The target is a gammaproteobacterial protein containing an N-terminal domain of the thiol:disulfide interchange protein DsbD.

Target sequence: MQRVISSFIVAICVFGAPPVESQGSFGSSFGAPDLLAPEQAFIVSQPRADVIEIAIADGTYLYDERTIVQNDTGDILETTRSASEMYDDPLLGPTAIHKKRLHMTVSSAPNLMVLTYQGCADIGFCYPPQQTELSFSR

The starting design is a 90-residue helical minibinder: MSKAIERLKRKLEELAERQKDPSSFAKAIIRVVKAIKASDDDDADDDDIEDIIQFIKSILQEHLEGSDSDDYKEWIEFTIKSIAKLLKKN

Backbone model:
């Protein structure tokens, strides 16, 4: 039985993952605050089979009622989620949003889920609705 | 600024020919907004800004509206309003 695990790790580090961990865009940037690309603004993860988390970048927010989870036939799944806050949105008026992180526990989570979500940058740009397929690898 | 605007329009057209997904359009629009704001306040007059906004609207409507995607119709409206606020001085 051969061991290929350790060589696998080193190769990935060199594979060209972008080191976007640039420190301190504050003050070192000549331009206005950056508008993040959609995939940088909202980072989706599934730490457990029935848990979905969305990391929400500083300066962005996510609409609560536009964040839904469906099974593979389009049925909306029940979720228990972290508390939202009310926000007077420039485009929608008063609406519930999430900042920093949205944590959702999905009732009777199936193996395949489809997450739909939409959010905006505080400076006034809204991202398109996005969909992500999620399948938990055990 | 007219030449810069025309180059941005051409880049948007090239994207629309190759990829018609909303996330790719969002990335392109973000780049356009950043480019206009970086060039400075005096290079882009109100007419140039209106011109690029209407062009973005036409590209999004042409390539994202049409099916039964009400979400994209709303997103296009949001985008045009927000770009207008971001690019016009208060």
């Amino acid at each position: 039985m051969q061991r290929v695990i350790s060589s696998f790790i080193v190769a990935i580090c060199v594979f060209g993952a972008p080191p976007v961990e640039s420190q301190g865009s504050f003050g070192s940037s000549f331009g206005a605050p950056d508008l993040l690309a959609p995939e940088q603004a909202f980072i989706v993860s599934q730490p457990r089979a029935d848990v979905i988390e969305i990391a929400i970048a500083d300066g962005t927010y996510l609409y609560d009622e536009r964040t839904i989870v469906q099974n593979d036939t389009g049925d909306i799944l029940e979720t228990t989620r972290s508390a939202s806050e009310m926000y007077d949105d420039p485009l929608l008026g008063p609406t519930a949003i999430h900042k920093k992180r949205l944590h959702m526990t999905v009732s009777s989570a199936p193996n395949l889920m489809v997450l739909t979500y939409q959010g905006c940058a505080d400076i006034g740009f809204c991202y398109p609705p996005q969909q992500t397929e999620l399948s938990f690898s055990r | 600024m007219s030449k810069a605007i025309e180059r941005l329009k051409r880049k948007l057209e090239e994207l629309a020919e190759r990829q018609k997904d909303p996330s790719s359009f969002a990335k392109a629009i973000i780049r356009v907004v950043k480019a206009i704001k970086a060039s400075d306040d005096d290079d882009a007059d109100d007419d140039d800004i209106e011109d690029i906004i209407q062009f973005i609207k036409s590209i999004l409507q042409e390539h994202l509206e049409g099916s039964d995607s009400d979400d994209y119709k709303e997103w296009i409206e949001f985008t045009i309003k927000s770009i207008a606020k971001l690019l016009k001085k208060n």

The site centers on the target's stretch from Ile123 to Pro129, flanked by Leu35, Pro38, Arg66, Leu91 and Leu92. The binder faces it mainly with its second and fourth helices. All structures and outcomes here are computed by a structure prediction model, and none is measured.

The first candidate combines I30F and V32L in the second helix and is predicted to boost binding greatly. The binder's Ile30 lay against target Leu35 and Phe125; the larger aromatic ring keeps both and also reaches Asp34 and Ile123. Binder Arg31 gains a salt bridge to target Asp34, while binder Lys27 loses its bridge to Glu39. Position 32 makes no lasting contact either way, so fuller coverage of the hydrophobic patch is the likelier cause, though neither substitution is tested alone. Both are carried into the working design.

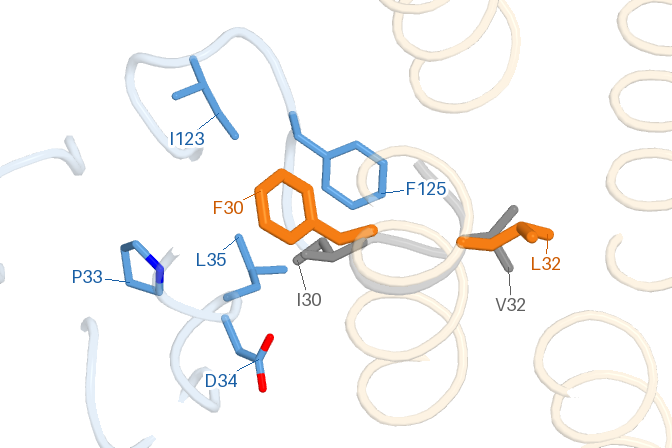
I30F and V32L near target Asp34, Leu35, Ile123 and Phe125, with old side chains in gray, new ones in orange and target residues in blue. Only one of the repeated predictions is pictured each time, with dashes for its possible hydrogen bonds; the discussion ignores those that don't recur across predictions.

With K34Y and E74D, predicted binding is much weaker. Binder Lys34 formed a salt bridge with target Asp34 and hydrogen bonds to the backbone of Ala32 and Pro33. Tyrosine only rests against that loop, and the binder shifts. Binder Asp74 preserves the bridge to target Arg66, which points toward the lost lysine as the larger cost.

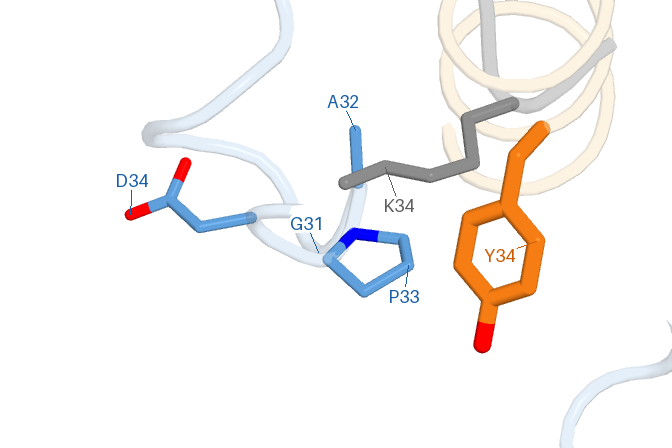
K34Y beside target Ala32, Pro33 and Asp34.

A35V with Y72F comes out behind in the prediction. Binder position 35, in the second helix, stays off the target, and loop residue 72 lies against target Pro128 and Pro129 with or without its hydroxyl. The contacts do not explain the decline.

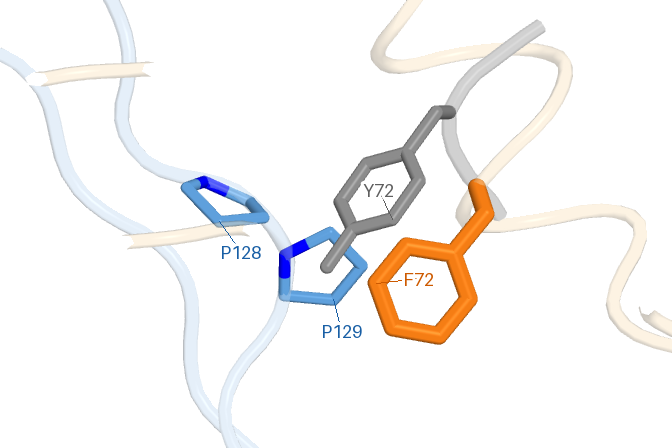
Y72F next to target Pro128 and Pro129.

R31L is predicted to impair binding severely. Leucine cannot replace the salt bridge from binder Arg31 to target Asp34 and merely grazes Leu35. The binder moves, and its Lys34 loses hold of Asp34 too, suggesting that these basic residues anchor the acidic loop together.

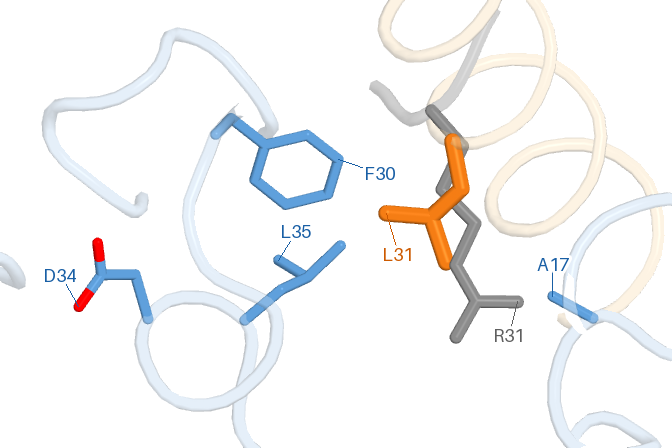
R31L with target Phe30, Asp34 and Leu35.

T79N, in the fourth helix, falls far behind in the prediction. Binder Thr79 sat against target Phe125, and with asparagine the model finds no reliable placement for the binder. Threonine's methyl group may suit that aromatic neighbor better than a polar amide does.

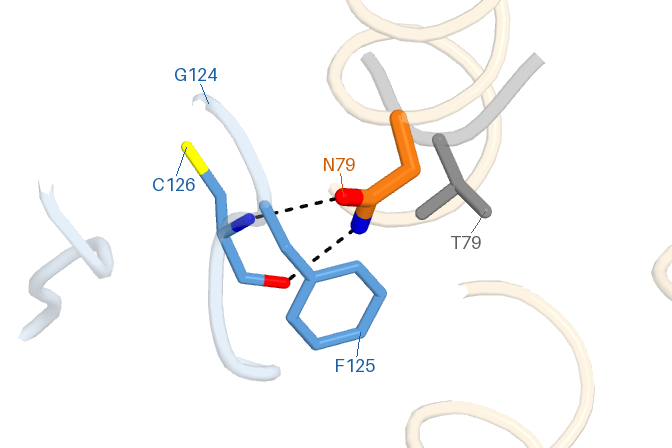
T79N near target Gly124, Phe125 and Cys126.

Predicted binding is also much weaker with S24N, early in the second helix. Neither side chain engages the target, yet contacts disappear elsewhere, including binder Thr79 with target Phe125 and the hydrogen bond from binder Trp75 to the Tyr127 backbone. The effect appears indirect.

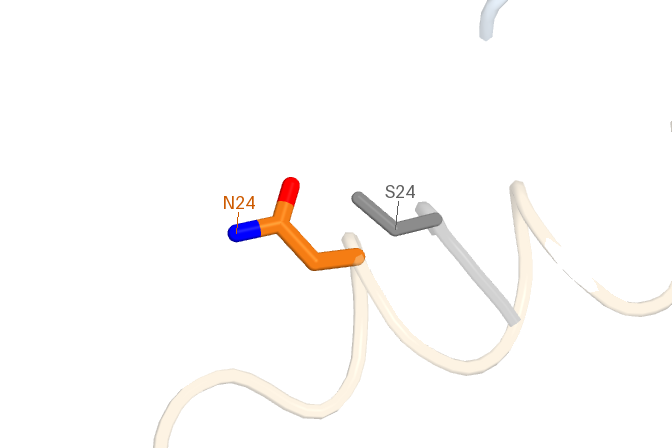
S24N, with no target residue close enough to show.

E74V and L86I, both in the fourth helix, are predicted to diminish binding sharply. Uncharged valine gives up the salt bridge from binder Glu74 to target Arg66, and binder Arg31 also releases target Asp34. Position 86 only skims the target before and after. The lost charge pairs are a plausible cause, although the substitutions are not separated.

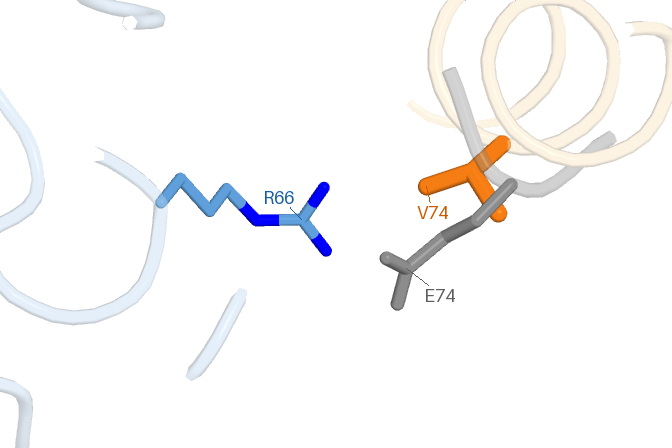
E74V opposite target Arg66.

K27D comes out far behind in the prediction. Lysine and aspartate alike only brush target Leu35, so direct contacts say little. Binder Arg31, a turn along the same helix, loses some contact with target Asp34; a new negative charge may be unwelcome near that acidic residue.

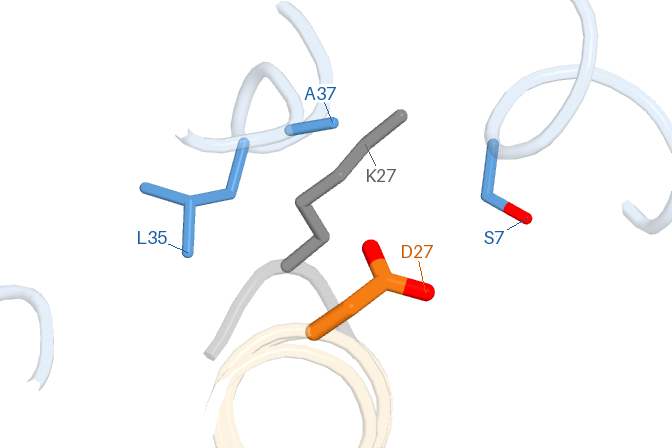
K27D near target Leu35 and Ala37.

K34P is predicted to impair binding heavily. The binder loses the lysine's salt bridge to target Asp34 and its hydrogen bonds to the loop backbone, and settles in a different position. Proline can also distort a helix, but the missing amine is what this candidate shares with the tyrosine variant.

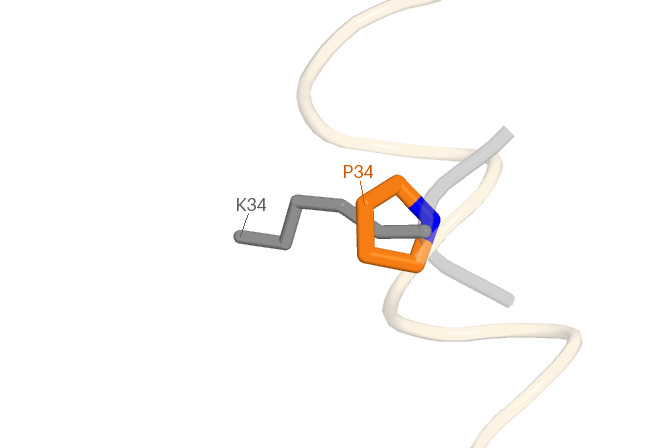
K34P, with the earlier binder overlaid on the new pose and no target residue nearby.

Pairing S23V with W75V makes predicted binding far weaker, and the model cannot place the binder with confidence. Binder Ser23 touched target Pro38 and hydrogen-bonded to Gln130. Binder Trp75 covered target Tyr127, Pro128 and Pro129 while hydrogen-bonding to the backbone of Cys126 and Tyr127. Valine offers neither a polar side chain nor a broad ring, so either substitution could contribute.

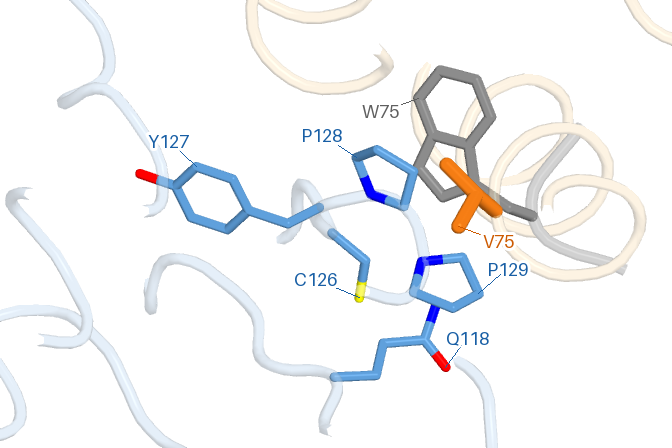
W75V on the earlier design's pose, beside target Cys126, Tyr127, Pro128 and Pro129.

F78M, in the fourth helix, is predicted to improve binding. The binder's Phe78 touched target Arg66, Leu91, Leu92 and Cys126. Methionine retains Leu91 and Cys126, lets go of Arg66 and Leu92, and reaches Tyr63. A flexible hydrophobic chain probably fits this recess better than a rigid ring. Met78 joins the working design.

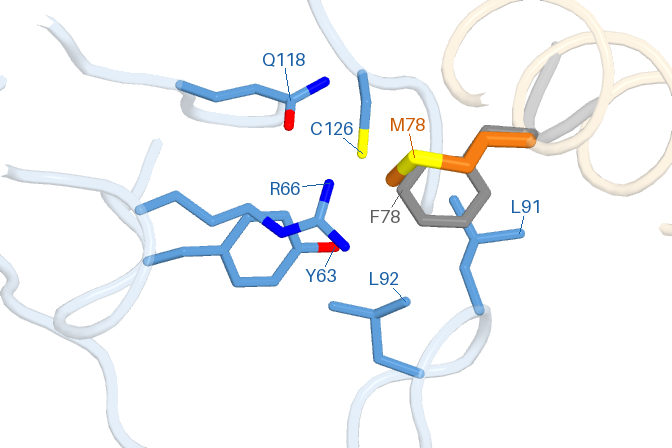
F78M among target Tyr63, Arg66, Leu91, Leu92 and Cys126.

Against this updated working design, S24N with A28D comes out far behind in the prediction. Neither second-helix position contacts the target steadily, but their neighbors rearrange. Binder Ser23 leaves target Pro38 and Gln130 for Pro128, displacing binder Pro22, while binder Ala26 and Lys27 meet target Phe125. The start of the helix seems sensitive even to indirect changes.

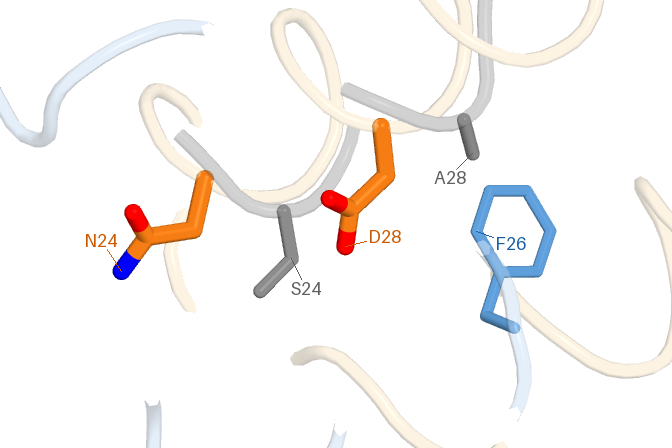
A28D and S24N near target Phe26, with the earlier binder overlaid on the new pose.

K27Q plus T79N is predicted to diminish binding greatly. Binder Gln27 now lies against target Leu35 and Phe125, and binder Asn79 keeps Phe125 while adding a hydrogen bond to the Cys126 backbone. However, the binder shifts, and its Pro22 and Ser23 lose their original partners. New local contacts apparently do not make up for the altered seating.

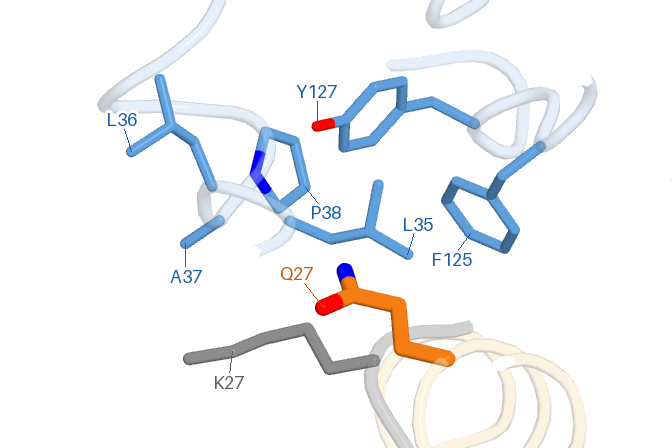
K27Q near target Leu35, Pro38 and Phe125.

For A28D with I59F, predicted binding is much weaker. Position 59 lies in the binder's third helix and, like position 28, stays clear of the target. The binder again moves, its Ser23 trading target Pro38 and Gln130 for Pro128. Disturbed packing within the binder is possible, but the contacts do not establish it.

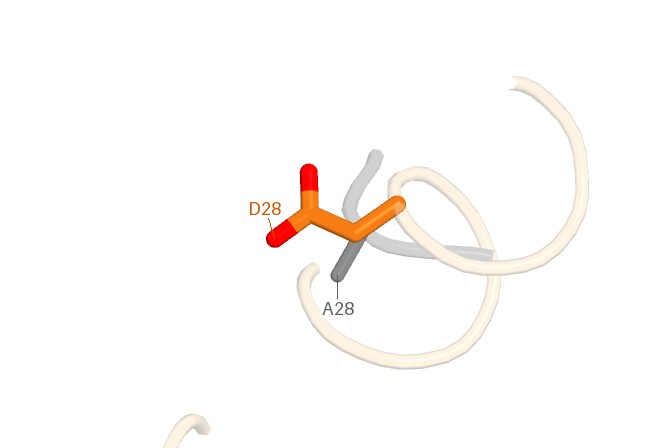
A28D, with no target residue within drawing range.

E74D combined with T79N is predicted to impair binding drastically. No dependable complex emerges, so the fate of their contacts with target Arg66 and Phe125 is unknown. T79N alone behaved similarly, leaving the effect of the shorter acid unresolved.

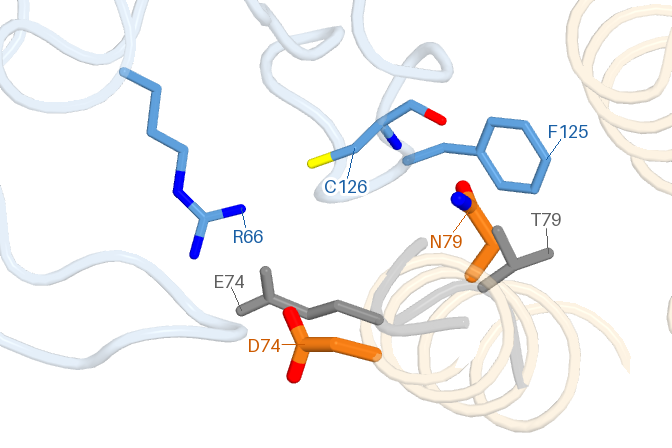
T79N and E74D on the earlier design's pose, with target Arg66, Phe125 and Cys126.

A26V and I29Y, in the second helix, together land far behind in the prediction. Binder Ala26 lightly touched target Leu35, Phe125 and Pro128, whereas valine grazes only Pro128. Binder Ile29 sat against target Phe125, which tyrosine hardly reaches. The binder shifts, and its Lys34 loses the bridge to target Asp34, suggesting too little room for the added bulk.

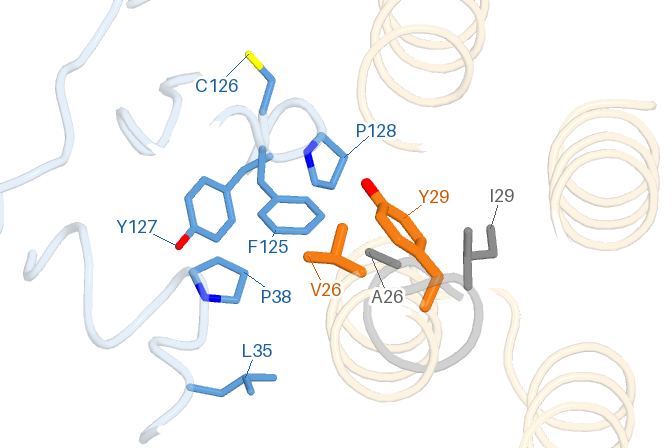
A26V and I29Y near target Leu35, Phe125 and Pro128.

Predicted binding is weaker with A28D and K85L. Binder Lys85, in the fourth helix, rested against target Pro90, while leucine only skims Pro90 and Leu91. Asp28 makes no steady contact, but the rearrangement around binder Ser23 recurs. Every candidate carrying A28D shows it, which implicates the aspartate without isolating it.

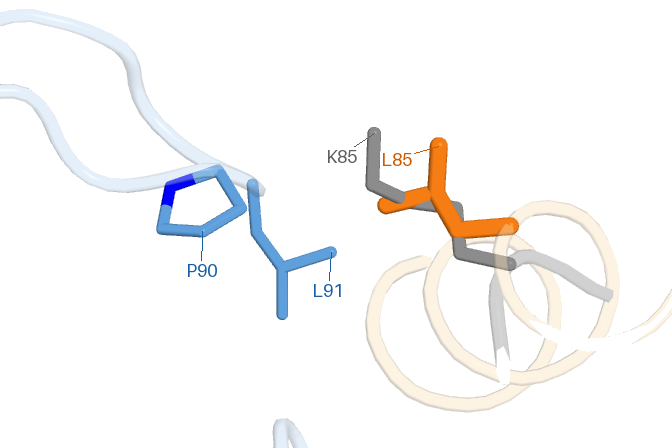
K85L beside target Pro90 and Leu91.

S39R leaves predicted binding essentially unchanged. Neither serine nor arginine at this second-helix position holds onto the target, so the added charge has no evident partner there. The working design keeps serine.

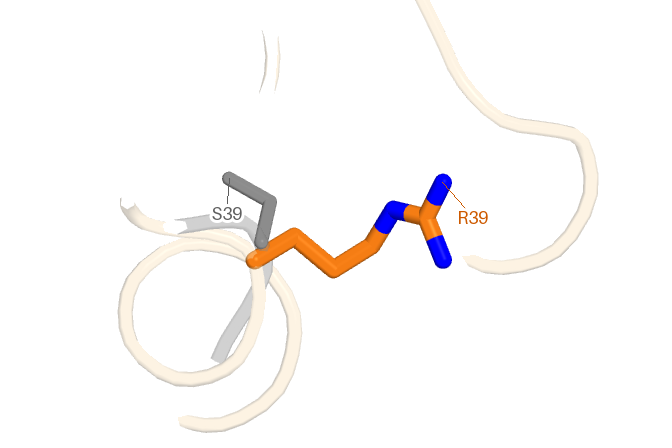
S39R, with no target residue near enough to draw.

S24N alone, now in the working design with Met78, comes out behind in the prediction. The penalty is milder than in its earlier solo test. Position 24 still has no lasting contact with the target, and the interface offers no explanation.

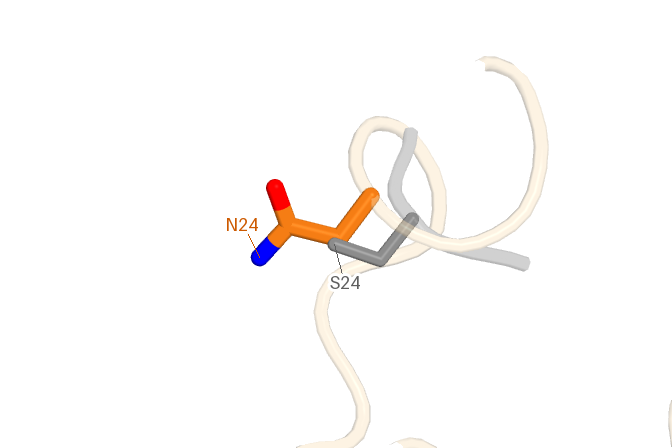
Close-up of S24N, with no target residue in range.

The best design overall carries I30F, V32L and F78M. Its modelled interface is confident, and its predicted binding is much stronger than that of the starting design.

Final sequence: MSKAIERLKRKLEELAERQKDPSSFAKAIFRLVKAIKASDDDDADDDDIEDIIQFIKSILQEHLEGSDSDDYKEWIEMTIKSIAKLLKKN

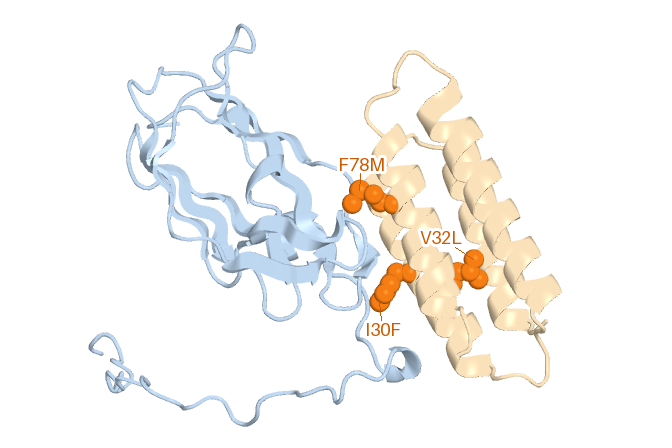
The final complex, with the target in pale blue, the binder in pale orange and side chains that differ from the start as orange spheres.

The predictions favor a binder that covers the hydrophobic surface around target Phe125 and pairs charges at its edges. On the second helix, that means an aromatic ring at position 30 over target Leu35, Ile123 and Phe125, with compact Ala26 and Ile29 nearby. Binder Arg31 and Lys34 supply positive charge for target Asp34, and binder Ser23 hydrogen-bonds to target Gln130.

On the fourth helix, the favored arrangement has Glu74 facing target Arg66, Trp75 spanning target Tyr127 to Pro129, and flexible Met78 between target Tyr63, Leu91 and Cys126. Binder Thr79 sits against target Phe125, and binder Ser82 hydrogen-bonds to the target's Gly124 backbone.

The predictions argue against removing the basic residues at binder positions 31 and 34, and against aspartate at 27 or asparagine at 24 or 79. Aspartate at 28 and extra bulk at 26 and 29 also look unfavorable, though they appear only in paired substitutions. Even positions that never touch the target deserve care, since they can alter how the second helix sits in the modelled complex.